The target was an NYN domain-containing protein from Chloroflexota.

Target sequence: MSNNYKHDYEIRDDERVAIFIDGSNLYHSLEENCRRHDVDFGAFSAKLAAGRPHLRTYYYNVLRDPDRNHQAYQDQQKFLTALHSTPYLEVRLGASKLRGDVPVEKGVDIMIATDFLKMAWNDLYDTGILVSGDADFSYAVQAVKDLGKHVVVAAFPANLSKELGQVADSKVNFTPEYFTDIWSRRRGPDRSGSYNNNDQGRRFGRPSPSRPRQPEDTVLDRNRRFDERDDNFS

Starting minibinder sequence: MRDDDDDDDYYPVYTMDEYMEDQKKELRRLLREIKDATKHNPRNPHFGKALIELLEKLLEMIDEYLDDDDDDDDDDDRR

A model of the two together, with the target as the first chain:
């Protein structure tokens, strides 16, 4: 497997791991590859850390504008509340105030690259895990490697740029199977894949994202025929 | 008013301009620290060179972000 045989001293279980999540990139990748996005970020962080000391996870995204889409804003607030309750996870949001049409995703990329580099310089981690496939981070990865940190990129292969994959020290290649045990809503025990999603998985695998009760949707009851009850989102 | 207002449960959110100004300040401080570290390690004259170039690139990207918001404050139409 490639010349990535780690140093002869072998990286020990005591290397400190920090995780940097490009929230929008991950959301798109999960929708494209898994058709769902309800990740338990605490379990996700633990799985990425793989038994090493996990110092912190940083999640980056843009705050939705309630005046453009009030329902999307409310949905985001519920998601952020759940994310806030995750131990050792910090949320960093860029405001979506536009002046002069500068794309907001450009600002988020700057936030991630700046934090990644600044925390490496301040020696806050030994291994940085970047959860994104975006080639625009290749410069930041190069710089953090120059500081003597190990850089791991974690992404689906279909969404990983060639440049980023070549510059990273190692990769975590996501598959839909990687996420089977870390979704927030478990599908139930399924060891053989003959769980027969054809009966129930198909029906609840298709949530309605445009309803005001989307946080209720995070706990996907297979009993959808009871909507007379108001599942107050707030 | 209620005695426990739950103020502990919301996140600080800057405007994007404020966040970018804060990051610019931190990146300039980091750039000075790296330049100082480069002077302290003369046996490796390439230490920090690529890092300095990338930091300067990040600073340029932030400046471009802020400049697209050209301030119109003092530029009244005097016509």
């Amino acid at each position: 497997m490639s010349n990535n045989y780690k140093h002869d001293y072998e990286i020990r279980d005591d290397e400190r791991v920090a995780i940097f999540i490009d929230g929008s990139n991950l959301y798109h990748s999960l929708e494209e590859n898994c058709r769902r996005h309800d990740v338990d970020f605490g379990a996700f962080s633990a799985k990425l850390a793989a038994g090493r000391p996990h110092l912190r996870t940083y999640y980056y995204n843009v705050l939705r504008d309630p005046d453009r889409n009030h329902q999307a804003y409310q949905d985001q607030q519920k998601f952020l509340t759940a994310l806030h309750s995750t131990p050792y996870l910090e949320v960093r949001l860029g405001a979506s105030k536009l002046r002069g049409d500068v794309p907001v995703e450009k600002g988020v990329d700057i936030m991630i690259a700046t934090d990644f580099l600044k925390m490496a310089w301040n020696d806050l981690y030994d291994t940085g895990i970047l959860v994104s496939g975006d080639a625009d981070f290749s410069y930041a990865v190069q710089a953090v490697k120059d500081l003597g940190k190990h850089v791991v990129v974690a992404a689906f292969p279909a969404n990983l740029s060639k440049e980023l994959g070549q510059v990273a020290d190692s990769k975590v290649n996501f598959t839909p199977e990687y996420f089977t045990d870390i979704w927030s809503r478990r599908r139930g025990p399924d060891r053989s894949g003959s769980y027969n999603n054809n009966d129930q998985g198909r029906r609840f695998g298709r949530p309605s994202p445009s309803r005001p009760r989307q946080p209720e949707d995070t706990v996907l009851d297979r009993n959808r025929r009871f909507d007379e009850r108001d599942d107050n989102f707030s | 008013m209620r005695d426990d207002d739950d103020d502990d449960d919301y996140y600080p959110v800057y405007t994007m301009d404020e966040y970018m100004e804060d990051q610019k300040k931190e990146l300039r401080r980091l750039l000075r620290e790296i330049k100082d570290a480069t002077k302290h390690n003369p046996r490796n004259p390439h230490f920090g060179k690529a890092l300095i170039e990338l930091l300067e690139k990040l600073l340029e990207m932030i400046d471009e972000y802020l400049d697209d918001d050209d301030d119109d404050d003092d530029d009244d139409d005097r016509r």

All structures and binding effects here were computed rather than measured, and may be mistaken.

## Mutant 1: A37G and A50R

Following A37G and A50R, predicted binding was greatly enhanced. On binder helix 2, A50 had only grazed target D146, whereas R50 formed a salt bridge with it and lay against target Q142. Loop position 37 made no lasting contact either way, although the binder moved and its K39 met target W121. The new charge pair was the likeliest explanation, and both substitutions entered the parent sequence.

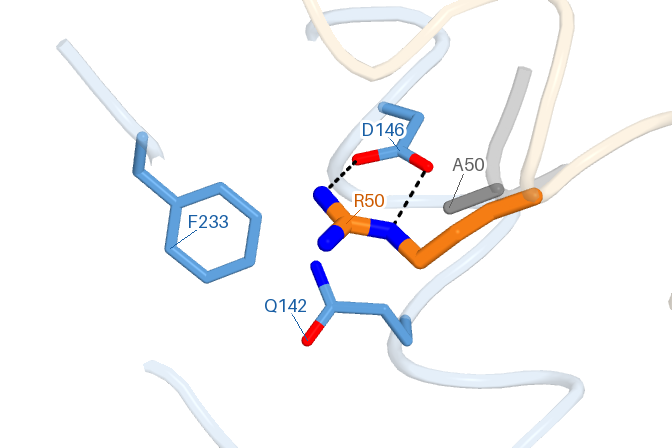
A50R near target Q142 and D146, with the old side chain gray, the new one orange and target residues blue. Each close-up shows one of several predicted models, with close polar atoms joined by dashes; the text follows the consensus of the predictions, so the two can differ.

## Mutant 2: E26Y and L30R

The E26Y/L30R mutant's predicted grip was about as tight as before, so the parent sequence stood. On helix 1, Y26 leaned on target K118 and R30 preserved leucine's contact with target W121, while binder L27 left target T114. Gain and loss may have cancelled.

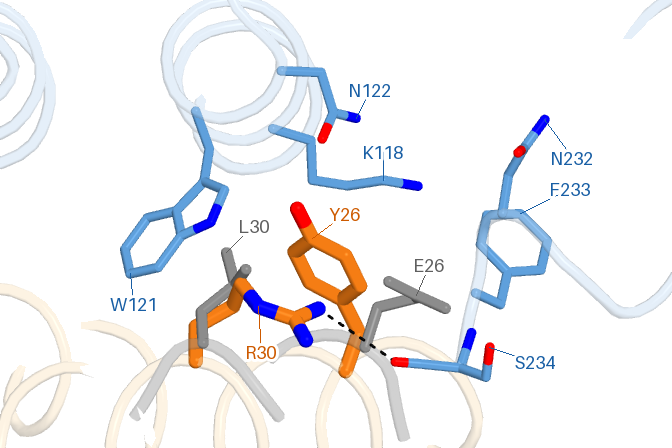
E26Y and L30R near target K118, W121 and N122.

## Mutant 3: L30I and I62W

Binding was modelled for L30I and I62W, which together hurt it and were discarded. I30 touched target K118 as well as W121, and W62 reached beyond target I110 to M111 and T114, hydrogen-bonding to the latter. However, binder M20 lost target G107 and I110, suggesting that the bulky indole displaced helix 1.

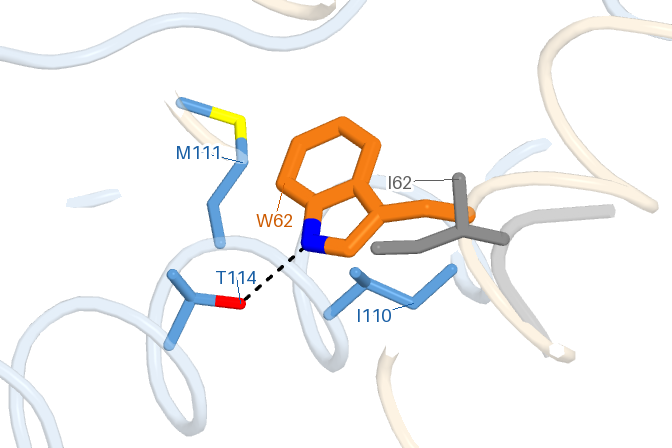
I62W beside target I110, M111 and T114.

## Mutant 4: D9T and R79L

With D9T and R79L, binding was expected to be comparable, and neither was kept. T9 gave up a faint contact with target H84, and the binder's last residue never settled on the target, so little was at stake.

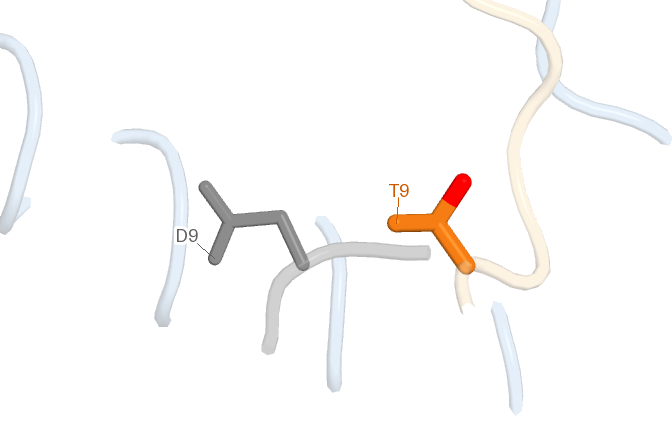
D9T, with no target residue near enough to draw.

## Mutant 5: H46R and E60D

H46R with E60D was a probable wash in the prediction, leaving the parent sequence unchanged. R46 lost histidine's glancing contact with target D146, which binder F47 now met. Position 60 stayed off the interface with either acid.

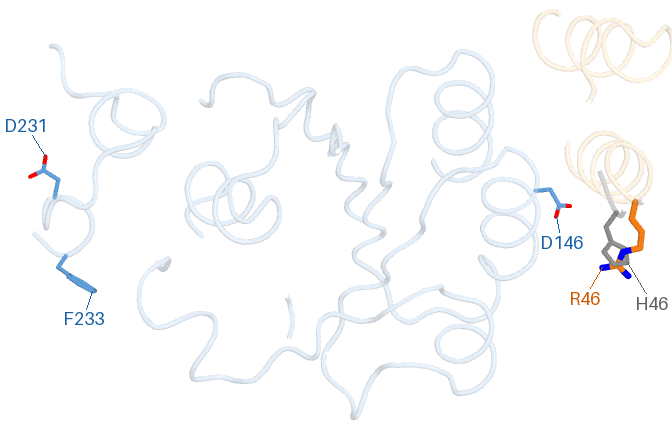
H46R with target D146, D231 and F233.

## Mutant 6: L27N and K49V

The L27N/K49V mutant was predicted to bind far more weakly than the parent sequence and was dropped. It could not be placed reliably, so its contacts were unknown. L27 had rested against target T114 while K49 had no steady partner, making the polar replacement of leucine the likelier cause.

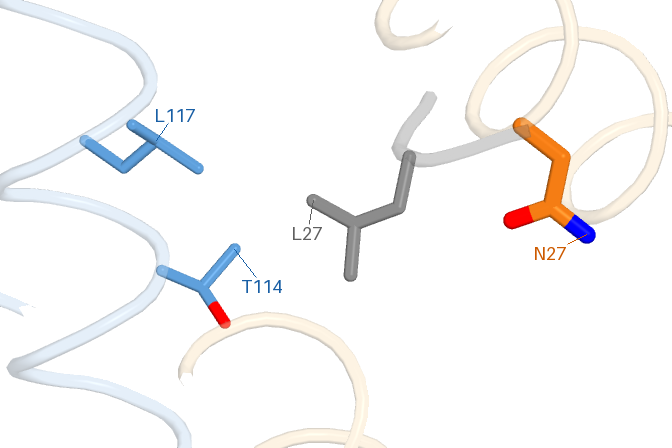
L27N superimposed on the parent's pose, near target T114 and L117.

## Mutant 7: D6R and R50M

Following D6R and R50M, computed binding was reduced, and both were rejected. Position 6 remained unengaged. M50 still lay against target Q142 but could not form the salt bridge to target D146, suggesting that arginine's charge mattered beyond its length.

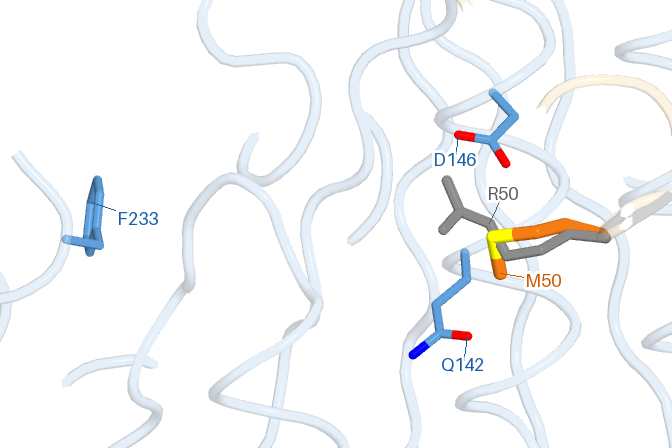
R50M beside target Q142 and D146.

## Mutant 8: L27A and D68Q

The L27A/D68Q mutant's modelled grip was looser, so it was set aside. A27 no longer reached target T114, and binder Q23 lost its hydrogen bond to target K118. Position 68 skimmed target R99 either way, again pointing to the missing leucine.

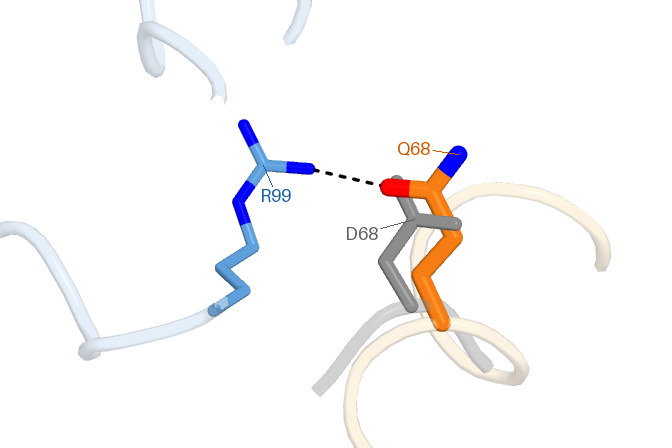
D68Q near target R99.

## Mutant 9: D6H and Y11H

Binding was computed for D6H and Y11H, which neither helped nor hurt and were not retained. H6 found no partner, and position 11 traded a light touch on target Q77 for one on Y73. Binder D9 and Y10 gained hydrogen bonds to target Y73 and Q77, respectively, without evident benefit.

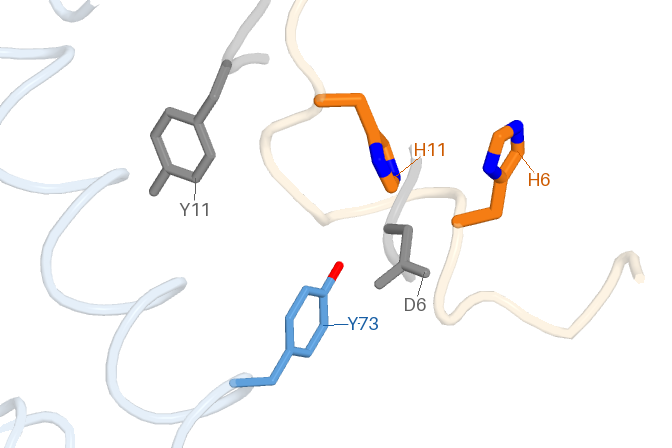
Y11H and D6H, shown with target Y73.

## Mutant 10: L58F and D69E

With L58F and D69E, predicted binding was comparable, and the parent sequence stayed. F58 pressed against target A113, T114 and L117, which leucine had only brushed, and reached Y139 and A140. Perhaps offsetting this, E69 lost aspartate's salt bridge to target K97, and binder L27 left target T114.

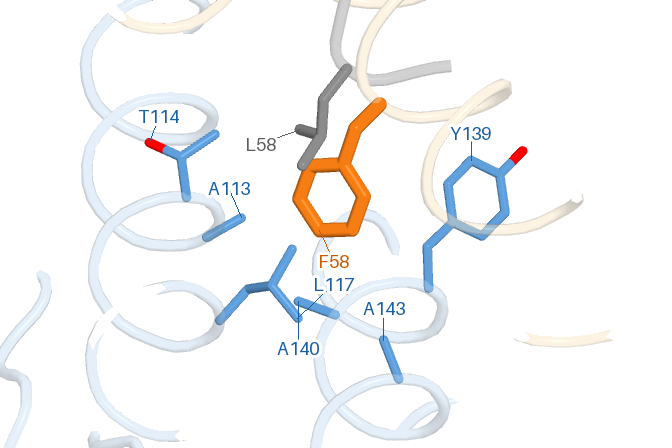
L58F among target A113, T114, L117, Y139 and A140.

## Mutant 11: D6S and M61A

D6S with M61A was computed to be a probable wash and was not adopted. Position 6 again made no steady contact. A61 still met target I110, so methionine's length appeared dispensable.

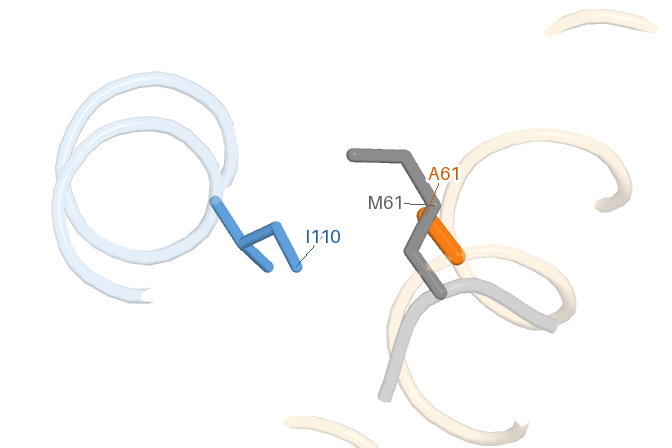
M61A beside target I110.

## Mutant 12: D17R and K39R

The D17R/K39R mutant was much like the parent sequence in predicted binding and did not replace it. R17 forfeited a salt bridge to target K97, while R39 stayed against target W121 and hydrogen-bonded to its backbone, possibly compensating.

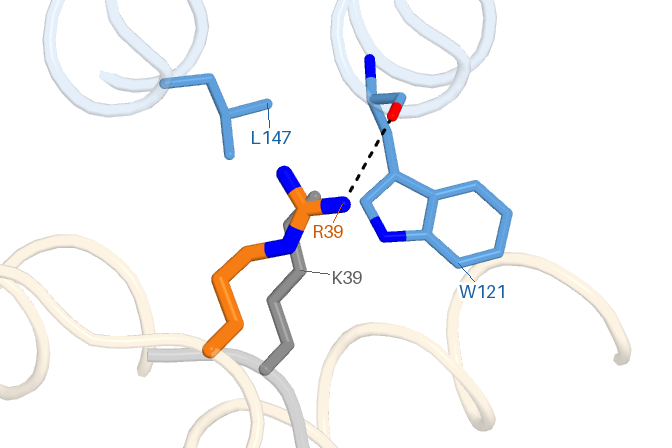
K39R near target W121 and L147.

## Mutant 13: Y19W and L51V

Following Y19W and L51V, predicted binding was enhanced, and both joined the parent sequence. W19 surrendered tyrosine's hydrogen bonds to target M111 and D115 but spread across I110, M111 and T114. V51 retained target A143 and L147 and added W121, while binder L58 settled against target A113. Broader nonpolar contact plausibly outweighed the lost bonds, though neither substitution was tested alone.

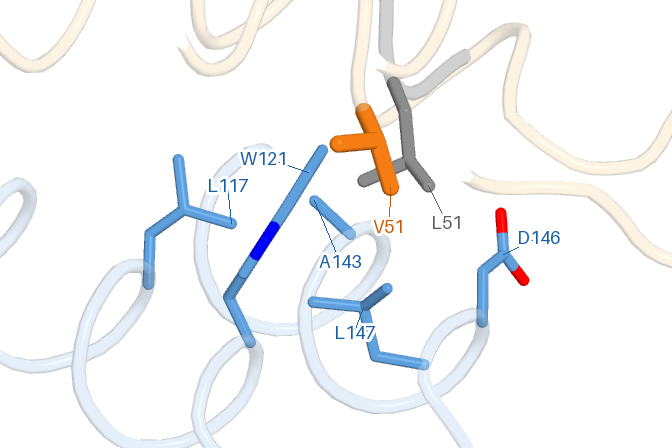
L51V among target W121, A143 and L147.

## Mutant 14: K39Y and E64M

The K39Y/E64M mutant's predicted grip was far looser, and it was discarded. Y39 kept the hydrogen bond to the backbone of target W121 but no longer nestled against that residue. Uncharged M64 lost the salt bridge to target K106. Either loss could have contributed, despite binder F47 and L55 now reaching target W121.

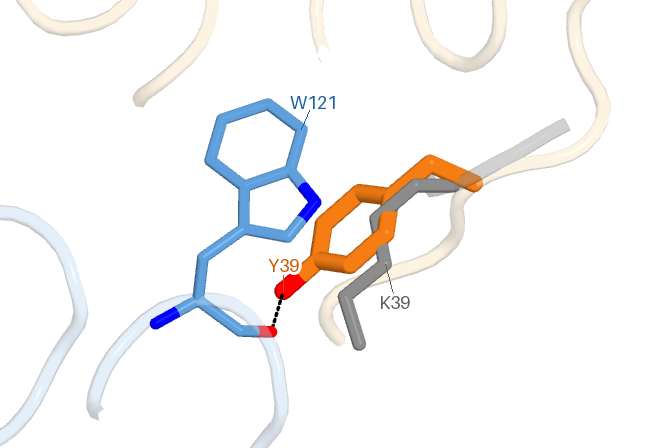
K39Y beside target W121.

## Mutant 15: E26N and L55V

Binding was modelled for E26N and L55V, which hurt it and were not kept. N26 still touched target K118 but lacked glutamate's salt bridge, and the shorter V55 scarcely reached target L117. Because an earlier parent had tolerated losing the charge in E26Y, the shortening at 55 seemed the likelier cause.

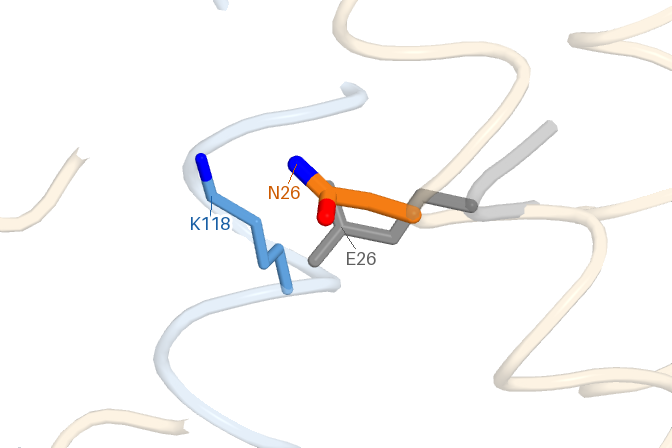
E26N beside target K118.

## Mutant 16: Y14E and W19M

With Y14E and W19M, binding was expected to be poorer, so the parent sequence stood. E14 merely grazed target A95. M19 held target M111 but lost I110 and T114, and binder Q23 lost its hydrogen bond to target K118. This was consistent with a preference for a broad ring at 19.

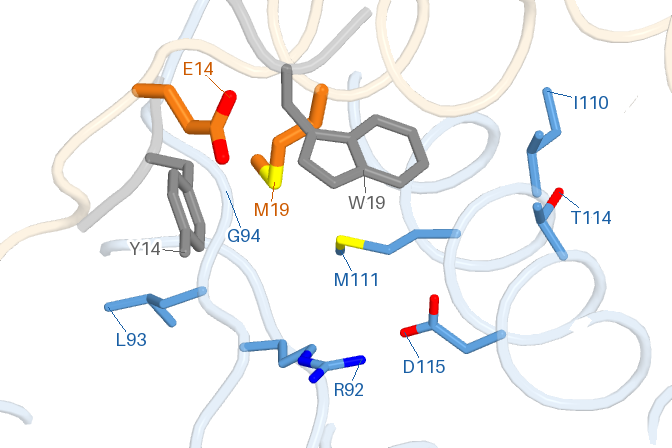
W19M and Y14E, with target R92, I110, M111 and T114.

## Mutant 17: L27R and E64Q

L27R with E64Q brought a large predicted impairment, and both were rejected. R27 abandoned target T114 and K118, and Q64 lost the salt bridge to target K106, only brushing R99. Binder M20 and L54 also lost contacts. Every mutant altering L27 or E64 had fared worse, suggesting that leucine's fit and glutamate's charge both mattered, although neither was isolated.

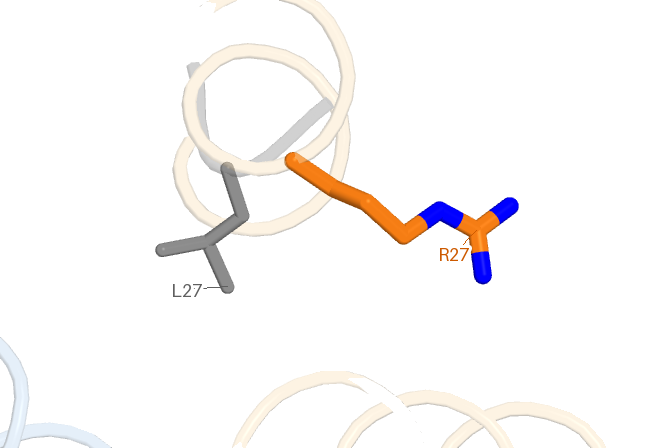
L27R, with no target residue within drawing range.

## Mutant 18: T15S and M16P

The T15S/M16P mutant was a stronger predicted binder than the parent sequence and replaced it. Position 15 stayed unengaged, and P16 kept target G94 while giving up G107 and M111. The backbone of binder Y10 gained a hydrogen bond to target Q77, but binder W19 and K57 left target I110 and Y139, respectively. These contacts did not explain the gain; proline may have suited the start of helix 1.

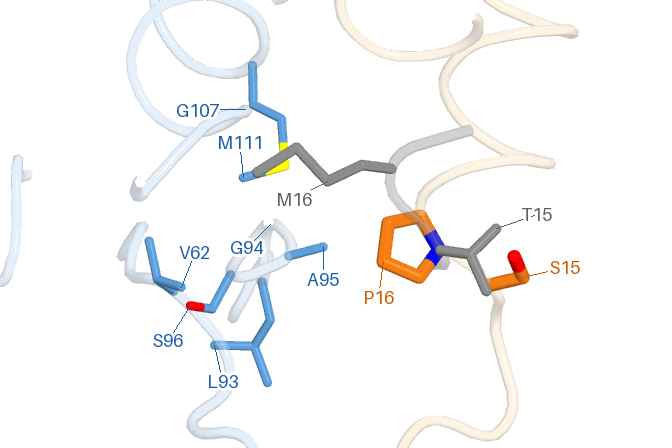
M16P and T15S near target G94, G107 and M111.

## The resulting design

The best design carried T15S, M16P, Y19W, A37G, A50R and L51V, and was predicted to bind far better than the starting sequence, with a confidently modelled interface.

Final sequence: MRDDDDDDDYYPVYSPDEWMEDQKKELRRLLREIKDGTKHNPRNPHFGKRVIELLEKLLEMIDEYLDDDDDDDDDDDRR

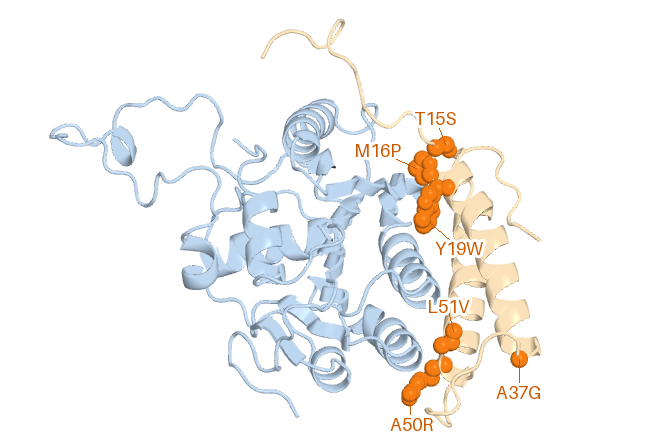
The final complex, with the target pale blue, the binder pale orange and substituted side chains as orange spheres.

## What the predictions favored

The predictions favored two binder helices laying nonpolar side chains over target I110, M111, T114, L117, W121, A143 and L147. Helix 1 supplied a broad aromatic at 19, leucine at 27, and M20, L30 and I34, with S15 and P16 at its start. Helix 2 supplied compact V51, leucines at 54, 55 and 58, and I62. Around this core, the models preferred arginine at 50 facing target D146 and a long basic residue at 39 against target W121. Glutamate at 64 also seemed worth keeping, although binder D68 held the salt bridge to target K106 in the final model.

Because substitutions came in pairs, the changes to avoid were inferred: small or polar residues at 27, loss of charge at 50 or 64, smaller side chains at 19 or 55, tyrosine at 39 and tryptophan at 62. Extra contacts alone did not reliably improve predicted binding, particularly when existing ones were lost elsewhere.